Mutating an antibody Fv against a mite cystatin domain-containing protein

The starting design is an antibody Fv modelled against a cystatin domain-containing protein from Pyroglyphidae. All structures and binding effects here are computer predictions, not measurements.

Target: MSKPKQQDDHSKVGPICGGIAPESAEIDPNVREMVKKFQPKVEQKFGRKFQRFEPIKIRTQLVAGTNYFVKCHIGGDDYVHLRIYEPLPCMSKQPELIAIHPEMKKLNDPLDYFE

Starting design: VH: EVQLQQSGADLVKPGASVKLSCTASGFTITKFLIHWVKQRPEQGLEWIGRILPEANYIKYDPKFQGKATITTDTSSNTAYLQLSSLTSEDTAVYYCASLGKDTAYGMAYWGQGTSVTVSS VL: DIQMTQSPASLSASVGETVTITCRASGNIYHRLAWYQQKQGKSPQLLVYSASSLADGVPSRFSGSGSGTQYSLKINSLQPEDFGSYYCQHLNTLLSTFGGGTKLEIK

Structure prediction before any mutation:
């Protein structure tokens, strides 16, 4: 069960409109670029610079916009899981990093819903 | 149990308007995209548009811009499709449909359809 | 903006055969595709969501596959109850488009 979560004071995150899709390694180039823009905020959360920040797996969920659950490779055997909300164009809002999973992840850790 | 119950068949004259209803039970429509779909006799499915009631976000296929108006009444848990300036091309069965909370990119729930016949 | 081209428009096959129905999108749709079965006089029923996930209650002889612009629905060991019409649908946050449909006749 997934629903918008208020984090970083963005209460306008859209409602749940459907389920979360299975994992896919095929990532829209525009979505990849969007995710990469959050690298500084993720580095700040973990207190380190990353050797790379490469989205490799994604799950998507239709809401009023799209929720993205993203696995990013950051170097070696280390991965991070992110949740990003992209609002509908008509809402005149920018994509928002909703959550950063606090645990460092491995390649085979499942990309599940987290708050 | 989730159900989408649609209004009964309509026989209407050319030039008139008709308003079709789709009432949900087993869930509250404010959280779900409600889609409308047209099927002319012996023809395929055509997407008309959809609404997300909570955000009042409505999107139409360009072919139906100006023909169709989608609205909702959250107090009655009902979505509506109004068709204006009816012609024989509007004779069809009209479905409402919704995604399920456990399915992604697929409409799990469909109404039974409403037949609209535009008499000549 | 995405156009869906479904083929074949009609198909005749015998019980026990395996058939494949194809949808081609005009651009990458990233698995945002569903398959539906429609019996005459009835509402469409969801078979596959997210390109390859089988909906609840759908027999395992149905399967969806594909990526990018090309997607397929396969029906193994065709049964008499499988005749009817089949449609693909692309869904995203902006628009949705159905394929033209495939009429499957059992013979």
């Amino acid at each position: 069960m997934s629903k918008p979560k208020q984090q970083d004071d963005h209460s306008k995150v859209g409602p749940i409109c459907g389920g979360i899709a299975p994992e896919s390694a095929e990532i829209d180039p525009n979505v990849r670029e969007m995710v990469k823009k959050f690298q500084p905020k993720v580095e700040q959360k973990f207190g380190r610079k990353f050797q790379r920040f490469e989205p490799i797996k994604i799950r998507t969920q239709l809401v009023a916009g799209t929720n993205y659950f993203v696995k990013c490779h950051i170097g070696g055997d280390d991965y991070v899981h992110l949740r990003i909300y992209e609002p509908l164009p008509c809402m005149s809002k920018q994509p928002e990093l909703i959550a950063i999973h606090p645990e460092m992840k491995k390649l085979n850790d499942p990309l599940d819903y987290f708050e | 149990e989730v159900q989408l119950q649609q209004s009964g068949a309509d026989l209407v004259k050319p030039g008139a308007s008709v308003k079709l209803s789709c009432t949900a039970s087993g869930f509250t429509i404010t959280k779900f995209l409600i889609h409308w779909v047209k099927q002319r006799p012996e023809q395929g499915l055509e997407w008309i548009g959809r609404i997300l009631p909570e955000a009042n976000y409505i999107k139409y296929d360009p072919k139906f811009q100006g023909k169709a108006t989608i609205t909702t009444d959250t107090s009655s848990n009902t979505a509506y499709l109004q068709l204006s300036s009816l012609t024989s091309e509007d004779t069809a069965v009209y479905y409402c449909a919704s995604l399920g909370k456990d399915t992604a990119y697929g409409m799990a729930y469909w109404g039974q359809g409403t037949s609209v016949t535009v008499s000549s | 903006d995405i156009q869906m081209t479904q083929s074949p428009a009609s198909l005749s096959a015998s019980v026990g055969e395996t058939v494949t129905i194809t949808c081609r999108a005009s651009g990458n749709i990233y698995h945002r595709l569903a398959w539906y079965q429609q019996k005459q006089g009835k509402s469409p029923q969801l078979l596959v969501y997210s390109a390859s996930s089988l909906a609840d209650g759908v027999p395992s002889r149905f399967s969806g596959s594909g990526s990018g612009t090309q997607y397929s629905l396969k029906i193994n060991s065709l049964q008499p109850e499988d005749f009817g019409s089949y449609y693909c649908q692309h869904l995203n946050t902006l628009l949705s488009t159905f394929g033209g449909g495939t009429k499957l006749e059992i013979k």

Numbering runs sequentially along each chain. VH CDR-H3 makes backbone hydrogen bonds to target Gly19, and VH Tyr105 hydrogen-bonds to target Thr60. CDR-H2 covers target Pro15, Cys17, Ala64, Leu88 and Cys90. In VL, CDR-L1 meets target Glu26 and Asp28, while CDR-L3 reaches target Leu62, Gly65 and Pro89.

Problem: VH Leu52 lies against target Pro15, Cys17 and Ala64. What does L52Y do?

Solution: It is predicted to be beneficial and is kept. Tyr52 retains Cys17 and Ala64, and in later models reaches target Val63 and Leu88. Its broad ring probably covers this nonpolar patch better.

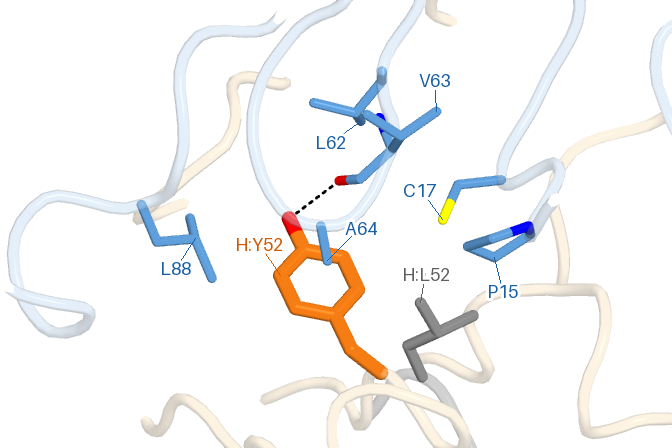
VH L52Y near target Cys17, Ala64 and Leu88, with the old side chain gray, the new one orange and target residues blue. Each close-up shows one of several predicted models, with close polar atoms joined by dashes; only those that persist from model to model count as bonds in the text.

Problem: VL Thr93 touches target Leu62 and Gly65. How does T93S fare?

Solution: The modelled interaction gets stronger, and the mutation carries forward. Ser93 keeps Gly65, while VH Gly100 gains a backbone hydrogen bond to target Gly19. Losing a methyl group may let the loops settle closer.

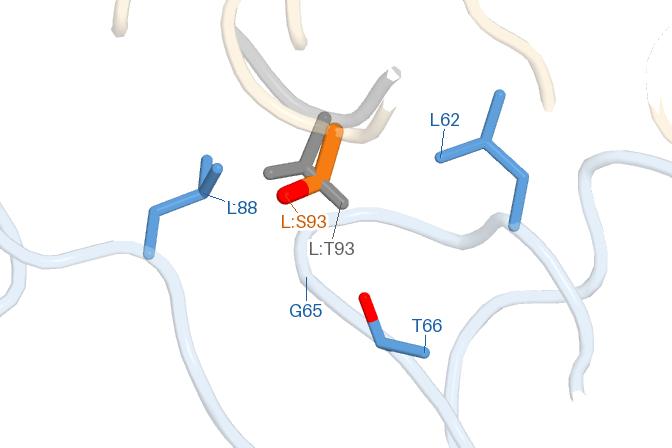
VL T93S beside target Leu62 and Gly65.

Problem: VH Tyr57 rests on target Leu88 and Cys90. What follows from Y57W?

Solution: This mutation is predicted to be deleterious and is dropped. Trp57 adds target Met91, but VH Lys101 loses its backbone hydrogen bond to target Gly19. The larger ring may shift the Fv.

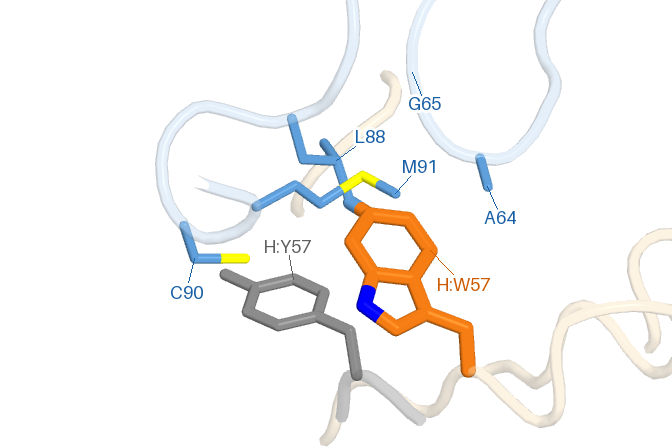
VH Y57W with target Leu88, Cys90 and Met91.

Problem: VH Tyr105 contacts target Ala21 and hydrogen-bonds to Thr60, VL Tyr30 meets target Glu26 and Asp28, and VL Leu94 touches target Pro89. What about VH Y105M + VL Y30F + VL L94S?

Solution: The modelled interaction gets far weaker, and the set is discarded. The complex cannot be placed reliably, so its contacts are unknown. Losing the ring at 105 or the nonpolar bulk at 94 could matter, but neither is isolated.

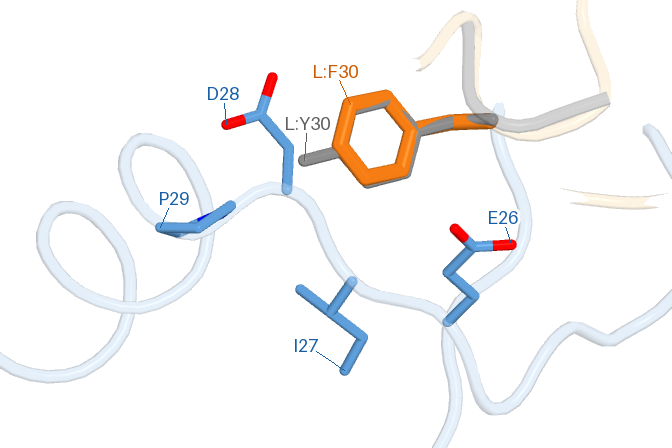
VL Y30F near target Glu26, Ile27 and Asp28.

Problem: VH Phe32 touches target Cys17, VH Tyr52 covers target Val63, Ala64 and Leu88, and VH Tyr105 meets target Ala21 and Thr60. How does VH F32N + Y52L + Y105W compare?

Solution: The combination is predicted to be deleterious and is set aside. Asn32 only grazes the target, Leu52 contacts Cys17 and Ala64, and Trp105 hydrogen-bonds to Thr60 while reaching Gln61 and Leu62. The bond from VH Lys101 to target Gly19 disappears. Undoing the favorable Tyr52 plausibly contributes.

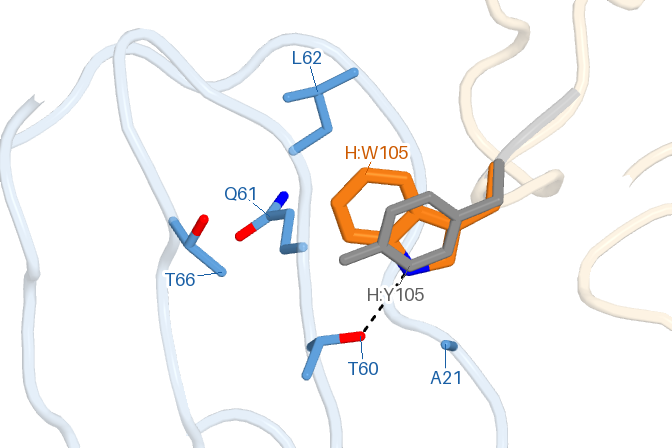
VH Y105W with target Thr60, Gln61 and Leu62.

Problem: VH Tyr52 still covers its nonpolar patch, VL Ser53 skims target Pro22, and VL Ser93 touches target Gly65. What does VH Y52H + VL S53T + VL S93T bring?

Solution: A weaker modelled interaction, so the best design so far stands. His52 keeps only Ala64, Thr53 remains peripheral, and Thr93 regains target Leu62. VH Leu99 loses Leu62, while VL Ser50 gains Pro22. Giving up Tyr52 and Ser93 together may explain the decline.

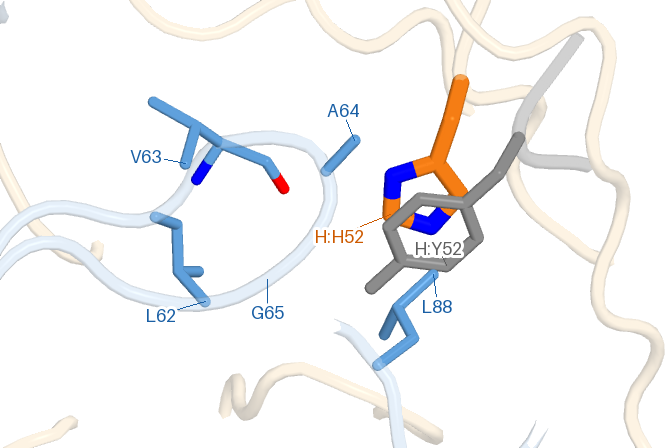
VH Y52H near target Val63, Ala64 and Leu88.

Problem: VH Lys31 brushes target Pro15 to Cys17, VH Ala55 brushes target Met91, and VH Tyr105 meets target Ala21 and Thr60. What happens with VH K31N + A55V + Y105W?

Solution: The set is predicted to be beneficial and becomes the best design so far. Asn31 and Val55 stay at the fringe. Trp105 hydrogen-bonds to Thr60 and lies against Leu62. VL Tyr30 gains target Ile27, while VL Ser93 loosens from Gly65. The indole may add useful nonpolar contact, but Trp105 also appeared in a less favorable design and cannot take sole credit.

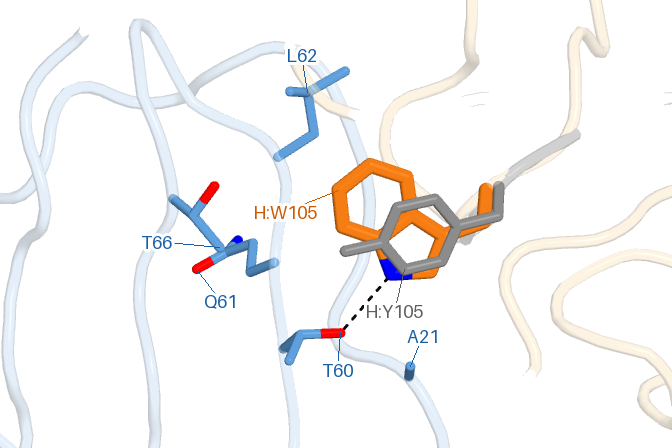
VH Y105W beside target Ala21, Thr60 and Leu62.

Problem: VH Phe32 now only grazes target Cys17. Does F32Y matter?

Solution: The change is predicted to be neutral, and Phe32 stays. Tyr32 is just as marginal, so its hydroxyl apparently finds no useful target partner.

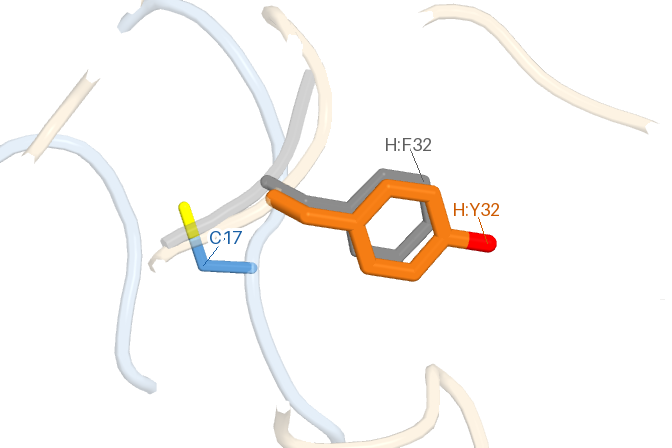
VH F32Y near target Cys17.

Problem: VL His31 hydrogen-bonds to target Ser24 and contacts Glu26. What is the effect of H31K?

Solution: The modelled interaction is about the same, and His31 is retained. Lys31 makes only glancing contact with both residues. Attraction to the acidic Glu26 might offset the lost bond, though the contacts do not establish this.

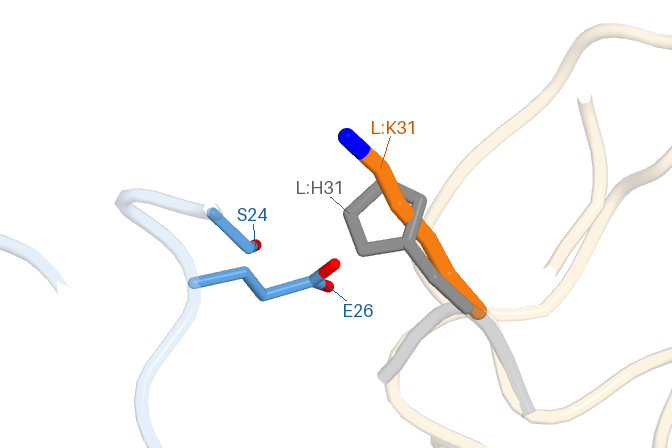
VL H31K with target Ser24 and Glu26.

Problem: VH Leu99 sits against target Gly18 and Leu62. How does L99D fare?

Solution: The modelled interaction gets weaker, so Leu99 remains. Asp99 makes no lasting target contact. A short, charged side chain probably suits this nonpolar spot poorly, since burying a carboxylate costs hydration.

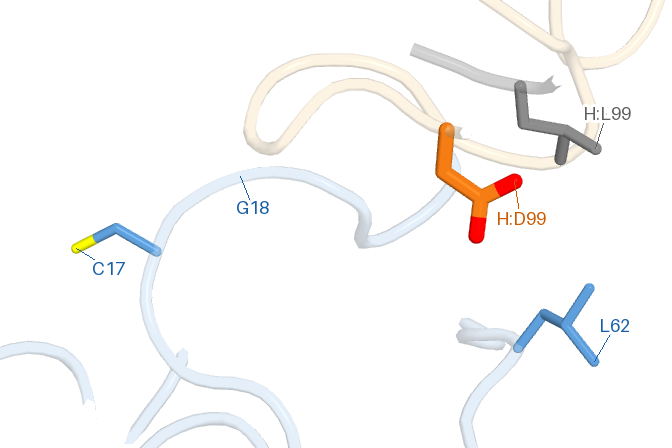
VH L99D near target Gly18 and Leu62.

Problem: VL Ser93 lightly touches target Leu62, Gly65, Thr66 and Leu88. What does S93K do?

Solution: It is predicted to be deleterious and is not kept. Lys93 forms a salt bridge with target Glu86 and contacts Leu88, yet this evidently does not compensate. With serine also favored over threonine, space here seems limited.

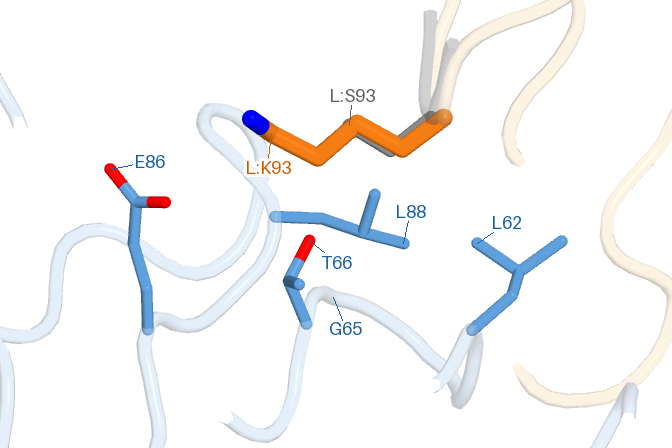
VL S93K with target Leu62, Glu86 and Leu88.

Problem: VL Tyr30 lies along target Glu26, Ile27 and Asp28. What about Y30F alone?

Solution: The prediction is neutral, and Tyr30 stays. Phe30 keeps the same contacts, suggesting that the hydroxyl is dispensable. The earlier collapse therefore more likely involved VH Y105M or VL L94S, although the background differed.

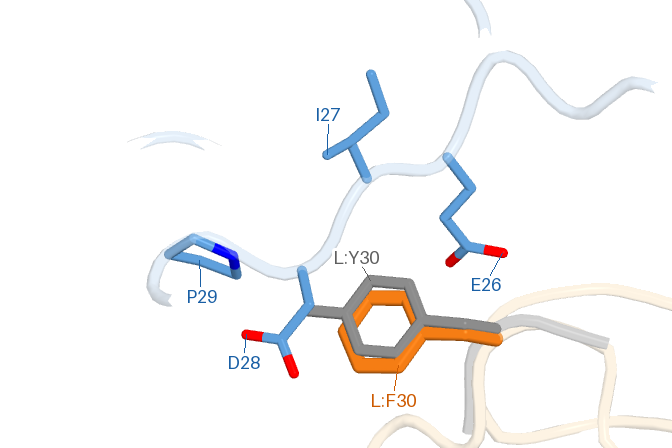
VL Y30F beside target Glu26, Ile27 and Asp28.

Problem: VH Leu99 contacts target Gly18 and Leu62. How does L99Q compare?

Solution: Little changes in the modelled interaction, and leucine is retained. Gln99 preserves both contacts. Unlike aspartate, it is uncharged and fairly long, so some polarity seems acceptable when the side chain still reaches.

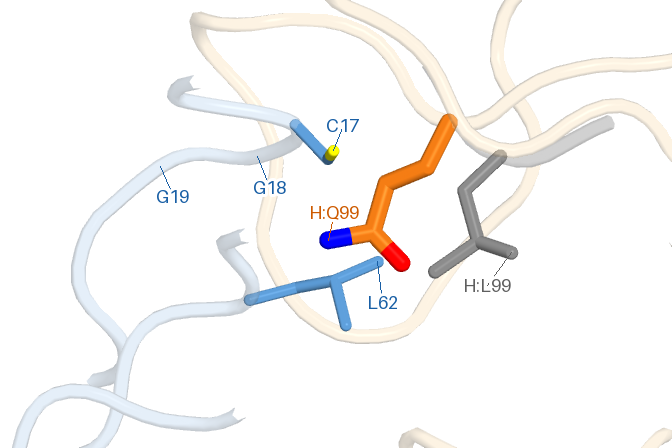
VH L99Q with target Gly18 and Leu62.

Problem: VL Tyr30 spans target Glu26 to Asp28. What follows from Y30L?

Solution: This design is predicted to be deleterious and is dropped. Leu30 keeps Glu26 and Asp28 but loses Ile27. A flat aromatic ring, whether tyrosine or phenylalanine, seems to cover this loop better.

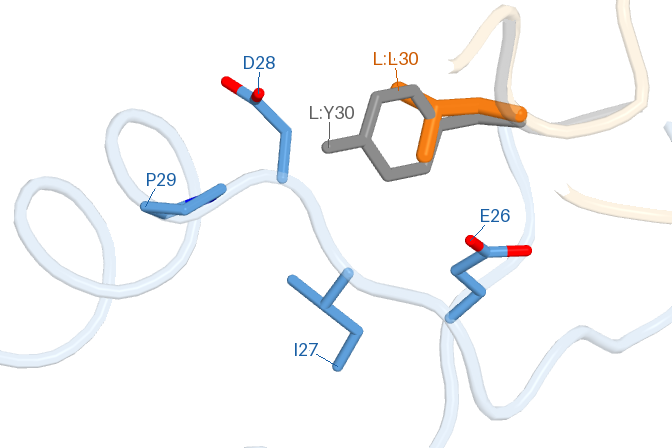
VL Y30L near target Glu26, Ile27 and Asp28.

Problem: VH Thr103 makes a backbone hydrogen bond to target Gly19. Does T103S alter anything?

Solution: It is predicted to be neutral, and Thr103 stays. Ser103 keeps the bond, and VL Ser93 regains target Gly65. A main-chain bond probably has little need of the methyl group.

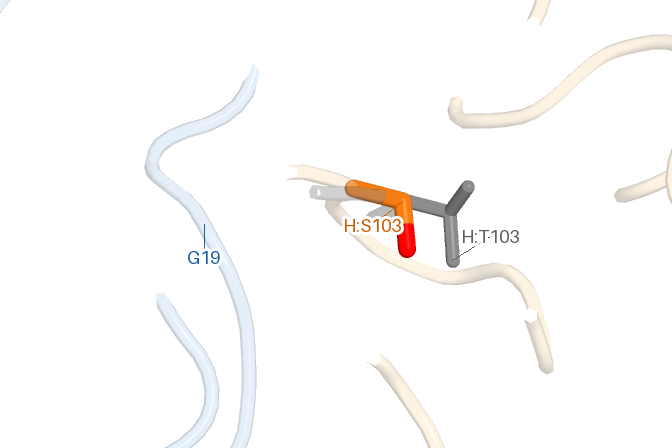
VH T103S beside target Gly19.

Problem: VH Gly100 skirts target Cys17, Gly18 and Gly19. What does G100H do?

Solution: The modelled interaction is essentially unchanged, and glycine remains. His100 is equally peripheral, suggesting that its ring finds room without engaging the target.

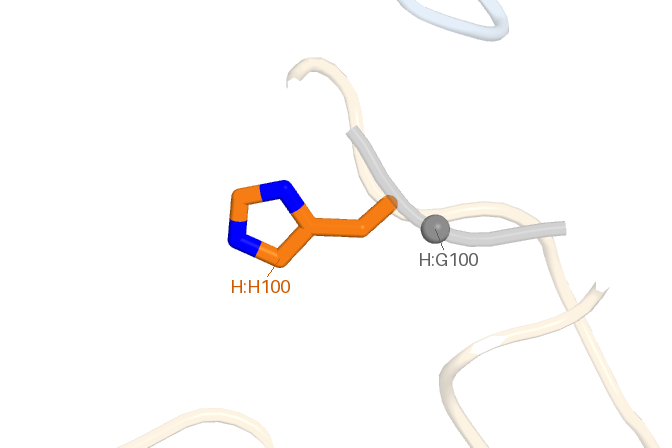
VH G100H, with no target residue close enough to be drawn.

The best design overall carries VH K31N + L52Y + A55V + Y105W and VL T93S. Its modelled interaction is far stronger than that of the starting design, and its interface is predicted with confidence.

Final design: VH: EVQLQQSGADLVKPGASVKLSCTASGFTITNFLIHWVKQRPEQGLEWIGRIYPEVNYIKYDPKFQGKATITTDTSSNTAYLQLSSLTSEDTAVYYCASLGKDTAWGMAYWGQGTSVTVSS VL: DIQMTQSPASLSASVGETVTITCRASGNIYHRLAWYQQKQGKSPQLLVYSASSLADGVPSRFSGSGSGTQYSLKINSLQPEDFGSYYCQHLNSLLSTFGGGTKLEIK

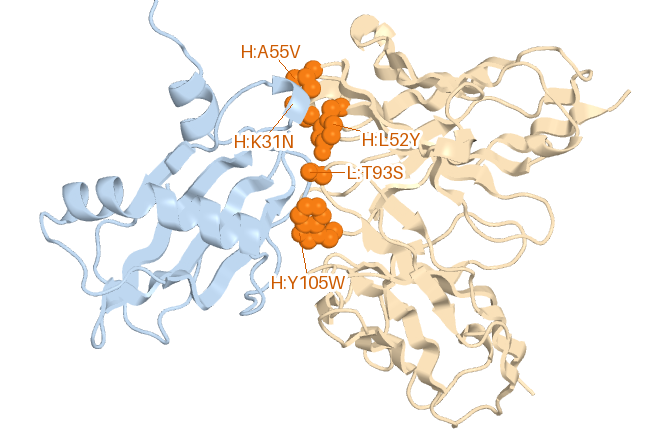
The final complex, with the target pale blue, the binder pale orange and side chains that differ from the start as orange spheres.

What does this target want from a binder? The predictions favor a CDR-H3 whose backbone pairs with target Gly19 through VH Lys101 and Thr103, with nonpolar contacts around target Leu62. There, VH 99 suits leucine or glutamine, and VH 105 holds an aromatic hydrogen-bond donor that reaches Thr60, tryptophan in the best design. They favor tyrosine at VH 52 and 57 over target Ala64, Leu88 and Cys90, an aromatic ring at VL 30 along target Glu26 to Asp28, and a small serine at VL 93. VL Leu94 contacts target Pro89, though it was never mutated alone.

The predictions disfavor aspartate at VH 99, tryptophan at VH 57, lysine at VL 93 and leucine at VL 30. They tolerate the changes tried singly at VH 32, 100 and 103 and VL 31. An added contact, even a salt bridge, does not by itself make the modelled interaction stronger.